# What does the tail assembly chaperone from Caudoviricetes want from an antibody Fv?

The target is the tail assembly chaperone from Caudoviricetes (the sequence may be only one domain of it).

Target sequence: MAIAEAVLFKASVLDSRMRMPDDISDLEFKIESWASVFTHAGGMWLLESIAAVDHHYQTSRYALMPKDVVDYVHRLPMDSSRERLQEWILGQGRHPFAQNVQTMAGMEFNQSGDPEQAKVEYQRWLVDNLDELTDRIYGRWTEGVAKIKGQAVRSSVLDPYGLADVLKVEA

Starting antibody Fv, each chain numbered sequentially: VH: EVQLQESGPSLVKPSQTLSLTCSVTGDSLTFGGWSWIRKFPGNKLEYMGYIRGDEYTRYHPSLKSRISITRDTSKNQYYLQLNSVTTEDTATYYCASLFQDVWGAGTTVTVSS VL: DIVLTQSPATLSVTPGDSVSLSCRASQSVQNSVHWYQQKSHESPRLLIKYASELYSGIPSRFSGSGSGTDFTLSINSVETEDFGMYFCQQMRTTPVTFGGGTKLEIK

Here is the predicted structure of the unmutated complex.
């Protein structure tokens, strides 16, 4: 609820297509509908979701959709909390071909060739290896989060594989 | 976790302005909305009004001439002003999230000479 | 203004009983009724949204039903922690209004 409310009202300030209803019943229904998407997605946090709105309007002319927020948040390494890192790791299991967790941990998942079976196997692999994945990523994430809390920085510690450099226009 | 706490005077004289502050802590809602509710003696609840994350306000019609709900997002605080109070405004005042899934602890205000 | 009438005003029960609390609206509010619990010296807490949706963290012994003008909050096997005030609220139209409450007390 709180995340959807913040995202929608921020978007409404930035984008006239995102104007919120005046009727309180319609307002509540719209916020609840977006909150449902975020709850089912899992691994959503307030400040990161608010940042997703800014990112969207810096890079796109289209009206914000719930998926734009979910995709942004699920790609970010988050704060130093071990519990939030574990929630983020498990949230990546919805995309067995997305290798963000594997790359950040330096651990490989070897799937069978069946895509639907691979999804189940990947979710199981994440659960079975959660502590090791967490330990390998946690140190890197903890260093980067401490720097972000002090200032806005692009951190090679949070992006050890240079993904932030892919977004650079120039060196 | 979001936490709400009301602060302000516990006693106000008739004809004065009641001013209350709601302080938001935890994972605060910078673009969130807030509501004010009061509970009269005898357990009657009244929804006083709200402020949205885009700063639009709505007030109970019976209060519209004397109520103001404002915010200061830099302080993470939201305010209630109720002008020209009478003894009928004696109540426990709650701040809450826009749709009341989170409530403050409440503050009791007595209007008496 | 939409008036919500709650009945009974007081309901005396023994722990383990199952109970139903009524909320009636003076005109249709569709399913835009929410239920709150308030124990002594506590703030209200949300139990049920949209007449029937159990709020996160609320025990499954609570349930809600109804639409239009007649709404019911049910508690299956009342526990000692459930005693207190129960309020319904409509949010279909401004002004937002509450019912007069039902006090659930130990027999």
């Amino acid at each position: 609820m709180a995340i959807a409310e913040a995202v929608l009202f921020k978007a409404s300030v930035l984008d006239s297509r995102m104007r919120m209803p005046d009727d309180i019943s319609d307002l509540e229904f719209k916020i609840e509908s977006w909150a449902s998407v975020f709850t089912h997605a899992g691994g959503m946090w307030l400040l990161e979701s608010i940042a997703a709105v800014d990112h969207h309007y810096q890079t796109s002319r289209y009206a914000l959709m719930p998926k734009d927020v979910v995709d942004y948040v699920h790609r970010l390494p988050m704060d130093s909390s071990r519990e939030r890192l574990q929630e983020w790791i498990l949230g990546q299991g919805r995309h067995p071909f997305a290798q963000n967790v594997q790359t950040m941990a330096g651990m490989e998942f070897n799937q069978s060739g069946d895509p639907e079976q691979a999804k189940v196997e990947y979710q199981r692999w994440l659960v079975d290896n959660l502590d090791e994945l967490t330990d390998r990523i946690y140190g890197r994430w903890t260093e980067g989060v401490a720097k972000i809390k002090g200032q806005a920085v692009r951190s090679s510690v949070l992006d050890p594989y240079g993904l932030a450099d892919v977004l650079k226009v120039e060196a | 976790e979001v936490q709400l706490q009301e602060s302000g005077p516990s006693l106000v004289k008739p004809s004065q302005t009641l001013s209350l502050t709601c302080s938001v802590t935890g994972d605060s809602l910078t673009f969130g909305g807030w509501s004010w509710i009061r509970k009269f003696p005898g357990n009657k609840l009244e929804y006083m009004g709200y402020i949205r994350g885009d700063e639009y306000t709505r007030y109970h019609p019976s209060l519209k001439s004397r109520i103001s709900i404002t915010r200061d997002t830099s302080k993470n605080q939201y305010y209630l002003q109720l002008n020209s109070v009478t003894t009928e405004d004696t109540a426990t005042y709650y701040c809450a999230s826009l749709f009341q899934d989170v409530w403050g602890a409440g503050t009791t205000v007595t209007v008496s000479s | 203004d939409i008036v919500l009438t709650q009945s009974p005003a007081t309901l005396s029960v023994t722990p383990g009983d199952s109970v139903s609390l009524s909320c009636r609206a003076s005109q249709s509010v569709q399913n835009s009724v929410h239920w709150y619990q308030q124990k002594s010296h506590e703030s209200p807490r949300l139990l049920i949204k949209y007449a029937s949706e159990l709020y996160s963290g609320i025990p499954s012994r609570f349930s809600g039903s109804g639409s239009g003008t007649d709404f019911t909050l049910s508690i299956n096997s009342v526990e000692t922690e459930d005693f207190g005030m129960y309020f319904c609220q409509q949010m279909r139209t401004t002004p937002v209004t509450f019912g007069g409450g039902t006090k659930l007390e130990i027999k």

Every structure and every binding change described here is the output of a computational model, not something observed in an experiment.

## 1. Heavy-chain S28Y

This variant makes one replacement in CDR-H1, S28Y, and the result is a predicted loss of plain size against the baseline, here the starting design. Heavy-chain Ser28 sits at the edge of the interface, with only a loose approach to target Leu46. Tyr28 finds no lasting partner either, and the whole binding pose moves. Heavy-chain Asp54 no longer packs against target Phe9, and heavy-chain Leu98 leaves target Glu5 and Phe9. Heavy-chain Tyr56 does pack on target Asp22, and light-chain Tyr50 hydrogen bonds to target Glu32. A likely reason is that the bulkier ring fits poorly here. The baseline is unchanged.

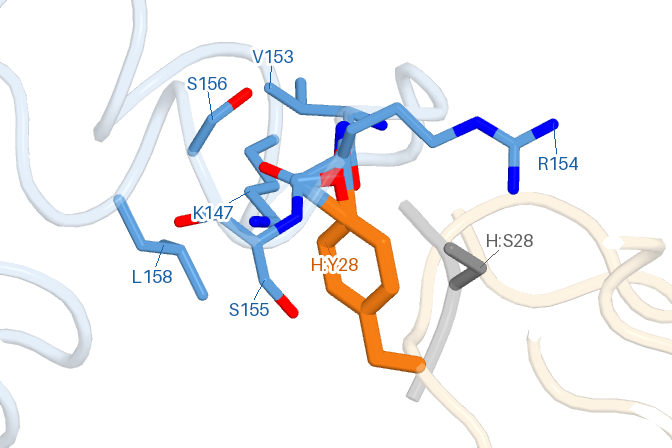
Close-up of heavy-chain S28Y, with the old binder laid onto the new pose: old side chain gray, new one orange, and target residues, including Lys147, Arg154 and Leu158, blue. These views use one predicted model apiece and draw its polar contacts as dashes; the text goes by what most predictions agree on, which may be fewer bonds.

## 2. Heavy-chain R52Y

Here the replacement is R52Y in CDR-H2, and it brings a large predicted loss. In the baseline, heavy-chain Arg52 packs on target Phe9, Met20 and Leu27, and its side chain hydrogen bonds to the backbone of target Pro21. With Tyr52 the model cannot settle on a way for the antibody to dock, so there are no new contacts to compare. Tyrosine is aromatic and can pack, but it lacks arginine's charge and long, flexible reach, which probably matters here. The starting design remains the baseline.

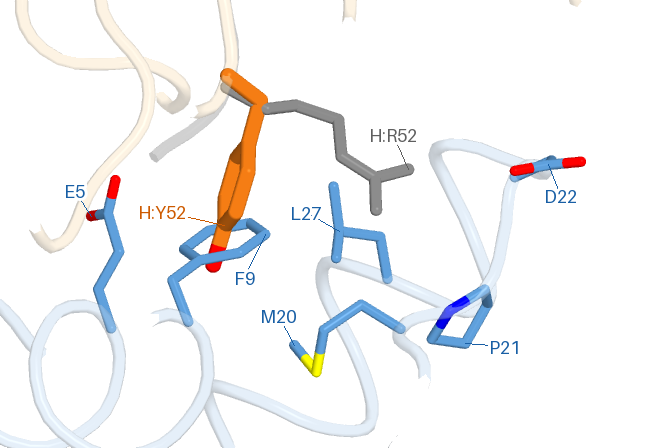
Close-up of heavy-chain R52Y, the variant laid onto the earlier design's pose, with target Phe9, Met20, Pro21 and Leu27 among the residues drawn.

## 3. Light-chain R92N

R92N, in CDR-L3, gives a large predicted loss. Light-chain Arg92 only skirts the target in the baseline, passing near Asp23, Ile24 and Ser25 without a firm contact. The Asn92 variant has no reliable docked arrangement. Asparagine is shorter and uncharged, so losing a positive charge near target Asp23 may be part of the cause, though such loose contacts don't fully explain so large a drop. The baseline stays as it was.

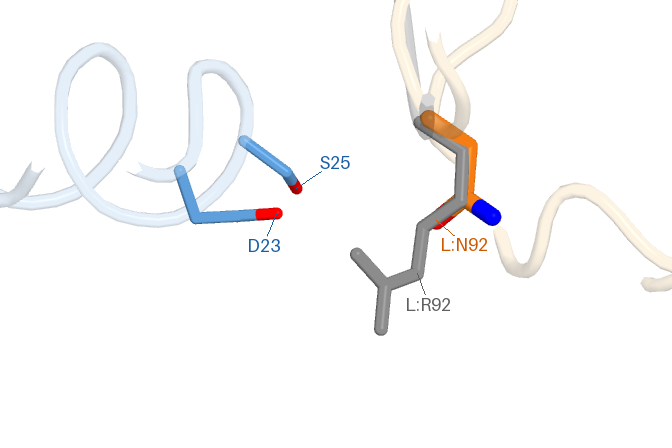
Close-up of light-chain R92N, the variant laid onto the earlier design's pose, with target Asp23 and Ser25.

## 4. Light-chain S32Q

The replacement is S32Q in CDR-L1, and the model returns a large predicted loss. Light-chain Ser32 hydrogen bonds to target Ser25 in the baseline. Glutamine can also hydrogen bond, yet the model finds no dependable placement for this variant. Since both residues are polar, the longer side chain is the likelier problem: it may not fit where serine does. The starting design is still the one to beat.

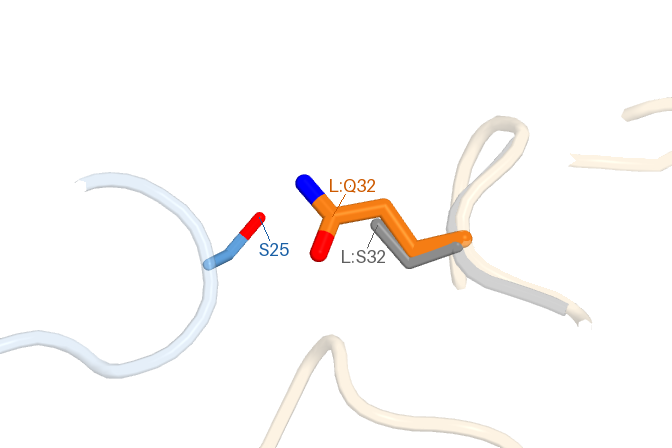
Close-up of light-chain S32Q, the variant laid onto the earlier design's pose, with target Ser25.

## 5. Heavy-chain R58P and F99N

Two replacements arrive together, R58P in CDR-H2 and F99N in CDR-H3, and the pair suffers a large predicted loss. Heavy-chain Arg58 merely passes near target Asp22. Heavy-chain Phe99 does far more, packing on target Met1, Ile24, Leu27, Glu28 and Ile31. No trustworthy pose emerges for the variant. Swapping a large aromatic ring for small, polar asparagine in a mostly greasy patch is a plausible cause, but this pair alone can't separate it from the proline. Neither replacement is kept.

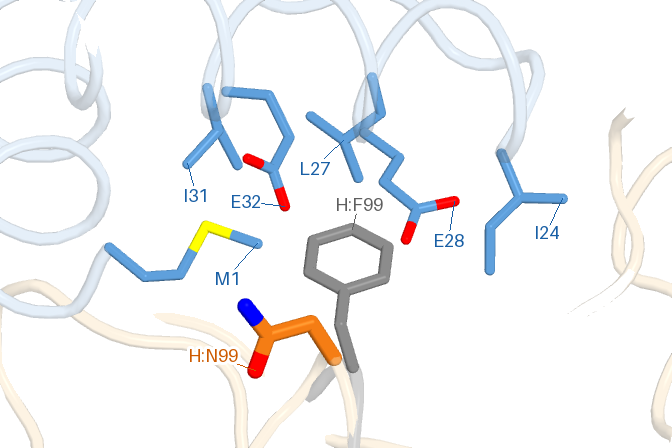
Close-up of heavy-chain F99N, the variant laid onto the earlier design's pose, with target Met1, Ile24, Leu27, Glu28, Ile31 and Glu32.

## 6. Heavy-chain S28D

Position 28 of CDR-H1 comes up again, now as S28D, and the predicted loss is large. The baseline serine has just its loose approach to target Leu46. With Asp28, the model commits to no docked position. A negative charge beside a hydrophobic leucine offers no obvious benefit, but the contacts are too slight to account for the size of the drop. The baseline does not move.

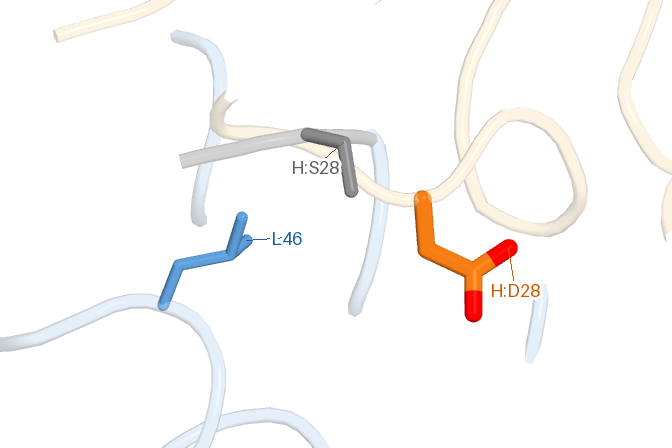
Close-up of heavy-chain S28D, the variant laid onto the earlier design's pose, with target Leu46.

## 7. Heavy-chain G32S and light-chain R92K

This variant pairs G32S in CDR-H1 with R92K in CDR-L3, and it earns a plain predicted gain. Heavy-chain Ser32 lies loosely near target Glu5 and Ala6, where Gly32 approached only Glu5. Light-chain Lys92 keeps arginine's loose approach to target Asp23, Ile24 and Ser25. Elsewhere, heavy-chain Phe31 now packs on target Phe9, while heavy-chain Leu98 gives that residue up. Lysine preserves the positive charge near Asp23, which may be why it is tolerated; which replacement brings the gain is unresolved. Both carry forward in the new baseline.

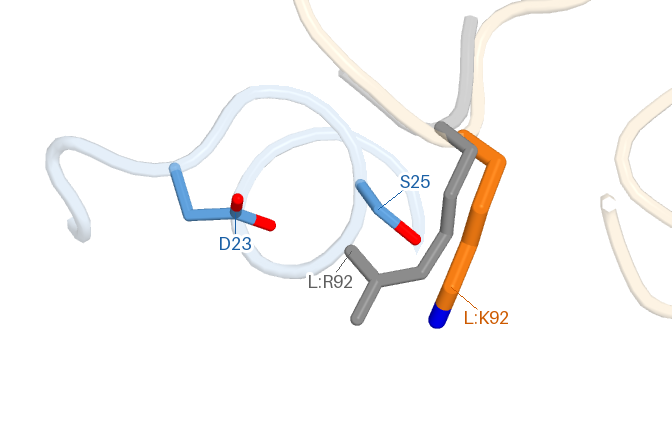
Close-up of light-chain R92K, with target Asp23 and Ser25.

## 8. Light-chain V33L

V33L in CDR-L1 leaves predicted binding essentially unchanged. Light-chain Val33 has no lasting contact with the target, and neither does Leu33. One hydrophobic residue replaces another of similar size away from the target, so a flat result is unsurprising. The baseline keeps its valine.

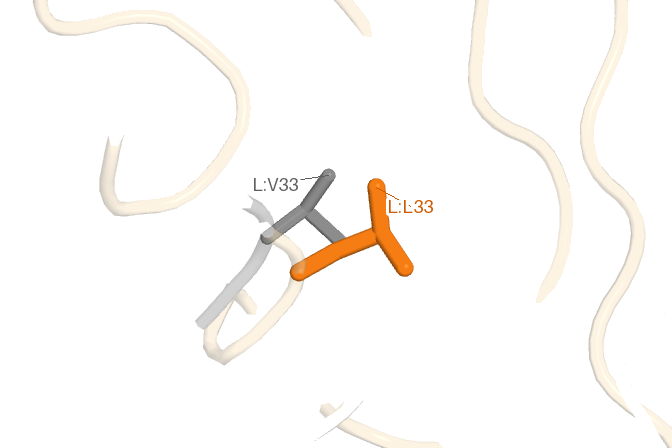
Close-up of light-chain V33L; no target residue is close enough to be drawn.

## 9. Heavy-chain L98I

In CDR-H3, L98I produces a plain predicted loss. Heavy-chain Leu98 packs on target Glu5 in the baseline; Ile98 only hovers near Glu5 and Leu27. Heavy-chain Arg52 gains a salt bridge with target Asp22, but that doesn't rescue the variant. The two side chains are equally greasy, so the difference in shape is the probable cause. Leu98 stays in the baseline.

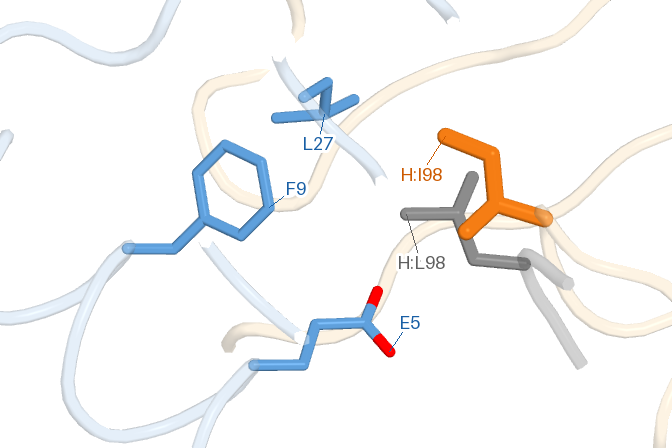
Close-up of heavy-chain L98I, with target Glu5, Phe9 and Leu27.

## 10. Heavy-chain G53D and D101S

With G53D in CDR-H2 and D101S in CDR-H3 made together, the predicted loss is large. Position 53 stays loosely near target Phe9 as either residue, while Ser101 loses the slight approach that Asp101 had to target Met1. The bigger change is at heavy-chain Phe31, which stops packing on target Ala6, Phe9 and Lys10. In return, heavy-chain Thr30 packs on target Ala2 and Leu46, and the backbone of heavy-chain Ser32 hydrogen bonds to target Glu5. Losing the aromatic packing probably hurts, but neither replacement can be singled out. The baseline stands.

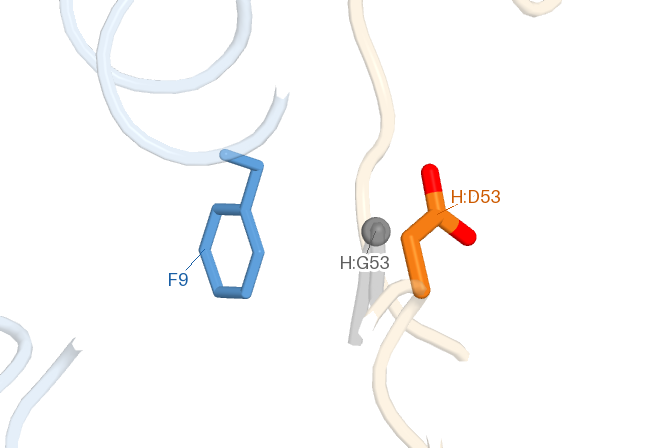
Close-up of heavy-chain G53D, with target Phe9.

## 11. Heavy-chain D54E

D54E, in CDR-H2, results in a large predicted loss. Heavy-chain Asp54 packs on target Phe9 in the baseline, and the Glu54 variant gets no well-defined pose. Both side chains carry a negative charge, so charge is not the difference. Glutamate's extra length is the likelier trouble. Asp54 is retained.

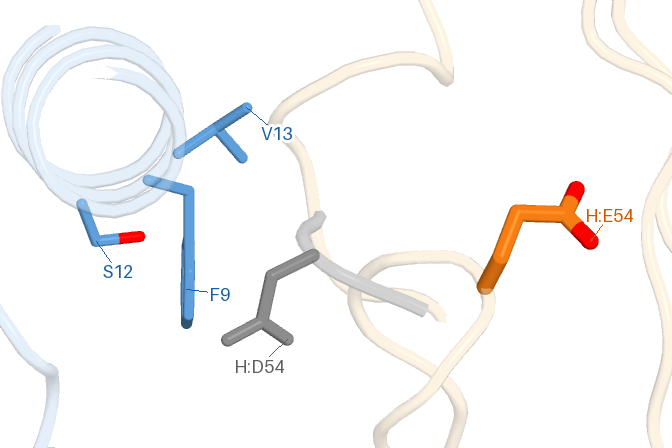
Close-up of heavy-chain D54E, the variant laid onto the earlier design's pose, with target Phe9, Ser12 and Val13.

## 12. Heavy-chain Q100R

The Q100R replacement in CDR-H3 delivers a plain predicted gain. Heavy-chain Gln100 has no lasting target contact, whereas Arg100 packs on target Met1 and Ala2 and forms a salt bridge with target Glu5. The pose shifts too. Heavy-chain Phe31 gains a backbone-to-backbone hydrogen bond with target Ala6 and packs on Ile50 but leaves Phe9, and heavy-chain Ser32 hydrogen bonds to Glu5. The Glu5 contacts of heavy-chain Gly33 and Leu98 disappear. Pairing a positive charge with Glu5 is the natural explanation. Arg100 joins Ser32 and light-chain Lys92 in the new baseline.

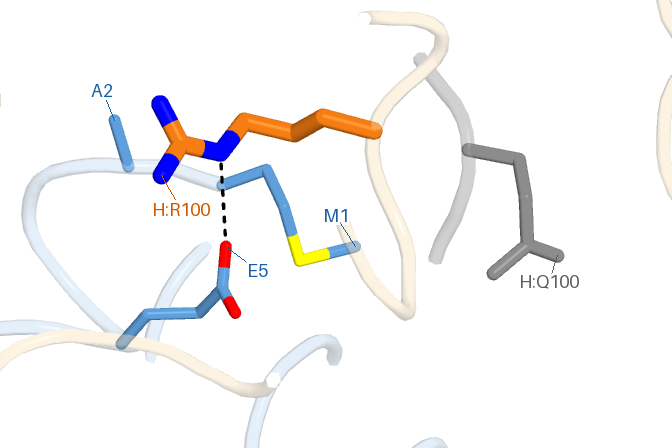
Close-up of heavy-chain Q100R, with target Met1, Ala2 and Glu5.

## 13. Heavy-chain S28Y and light-chain M91T

S28Y returns on the current baseline, combined with M91T in CDR-L3, for a large predicted loss. Heavy-chain Tyr28 only grazes target Leu167. Light-chain Thr91 still packs on target Ile24, as Met91 did, but light-chain Thr94 no longer does, and light-chain Tyr50 loses both its hydrogen bond to target Glu32 and its packing there. S28Y alone also lowered the prediction on an earlier baseline, so it may contribute, though M91T's share is unknown. Both are dropped.

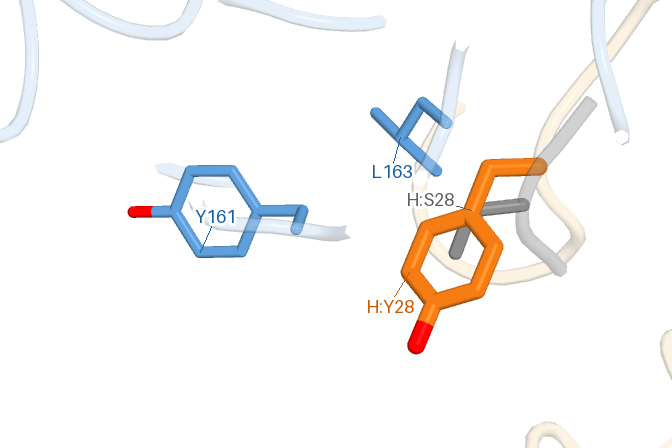
Close-up of heavy-chain S28Y, with target Tyr161 and Leu163.

## 14. Heavy-chain F31Y and F99L

F31Y in CDR-H1 and F99L in CDR-H3 together cause a large predicted loss. Heavy-chain Tyr31 still packs on target Ala6 and Lys10 and adds Phe9, but it loses Ile50, Tyr161 and the backbone hydrogen bond with Ala6. Heavy-chain Leu99 packs on target Met1 and Glu28, giving up Ile24, Leu27 and Ile31. The pose shifts, and a new salt bridge between heavy-chain Arg58 and target Asp22 doesn't compensate. Less hydrophobic packing is a reasonable explanation, with the blame undivided in this pair. The baseline is untouched.

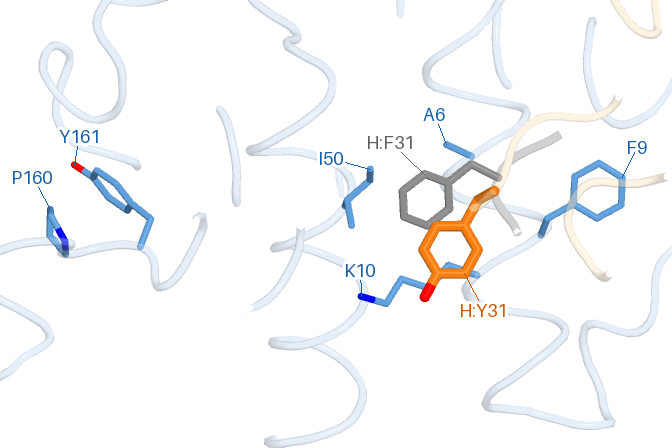
Close-up of heavy-chain F31Y, with target Ala6, Phe9, Lys10, Ile50, Pro160 and Tyr161.

## 15. Heavy-chain F99L

F99L on its own still means a large predicted loss. Heavy-chain Leu99 again packs on target Met1 and Glu28 in place of Ile24, Leu27, Glu28 and Ile31. Light-chain Tyr50 also loses its hydrogen bond to target Glu32, and light-chain Thr94 its packing on Ile24. Leucine is hydrophobic but smaller and not aromatic, so it probably can't fill the phenylalanine's place. The cost of F31Y remains unknown. Phe99 stays.

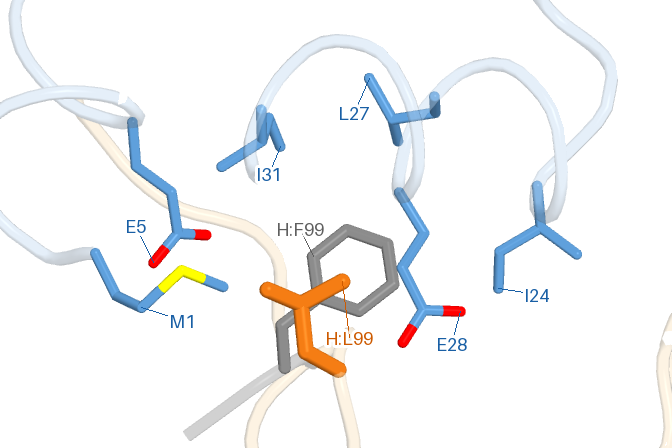
Close-up of heavy-chain F99L, with target Met1, Glu5, Ile24, Leu27, Glu28 and Ile31.

## The overall best design

The best design is the baseline set by Q100R. It carries heavy-chain G32S and Q100R plus light-chain R92K, and its predicted gain over the starting design is large. The model is moderately confident in its interface.

Final design: VH: EVQLQESGPSLVKPSQTLSLTCSVTGDSLTFSGWSWIRKFPGNKLEYMGYIRGDEYTRYHPSLKSRISITRDTSKNQYYLQLNSVTTEDTATYYCASLFRDVWGAGTTVTVSS VL: DIVLTQSPATLSVTPGDSVSLSCRASQSVQNSVHWYQQKSHESPRLLIKYASELYSGIPSRFSGSGSGTDFTLSINSVETEDFGMYFCQQMKTTPVTFGGGTKLEIK

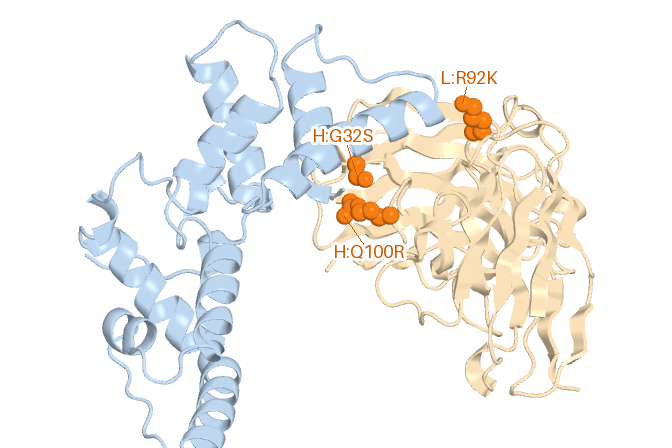
The whole final complex, target pale blue and binder pale orange, with the side chains that differ from the start as orange spheres.

## What this target wants from a binder

The predictions favor a large aromatic residue at heavy-chain 99, set against target Ile24, Leu27, Glu28 and Ile31. Leucine alone falls well short there, and asparagine also fails, though alongside R58P. Heavy-chain Phe31 packs on target Ala6, Lys10, Ile50 and Tyr161; keeping it looks sensible, but tyrosine was never tried there alone.

Around target Glu5, a positive charge at heavy-chain 100 is favored. Heavy-chain Ser32 also hydrogen bonds to Glu5 in the final model, although its own effect was never separated from that of R92K. Heavy-chain 52 favors arginine, which combines packing with a hydrogen bond to the target's backbone, over tyrosine. At light-chain 92, a positive charge near target Asp23 seems preferable to asparagine.

Some positions appear to be strict about size or shape. The predictions favor aspartate over glutamate at heavy-chain 54, leucine over isoleucine at heavy-chain 98, and serine over glutamine at light-chain 32. Heavy-chain 28 is best left as serine, since neither tyrosine nor aspartate helps. Light-chain Lys49 and Tyr50 engage target Glu32 in the final model and are worth keeping, though neither was varied. The costs of R58P, G53D, D101S and M91T individually remain open.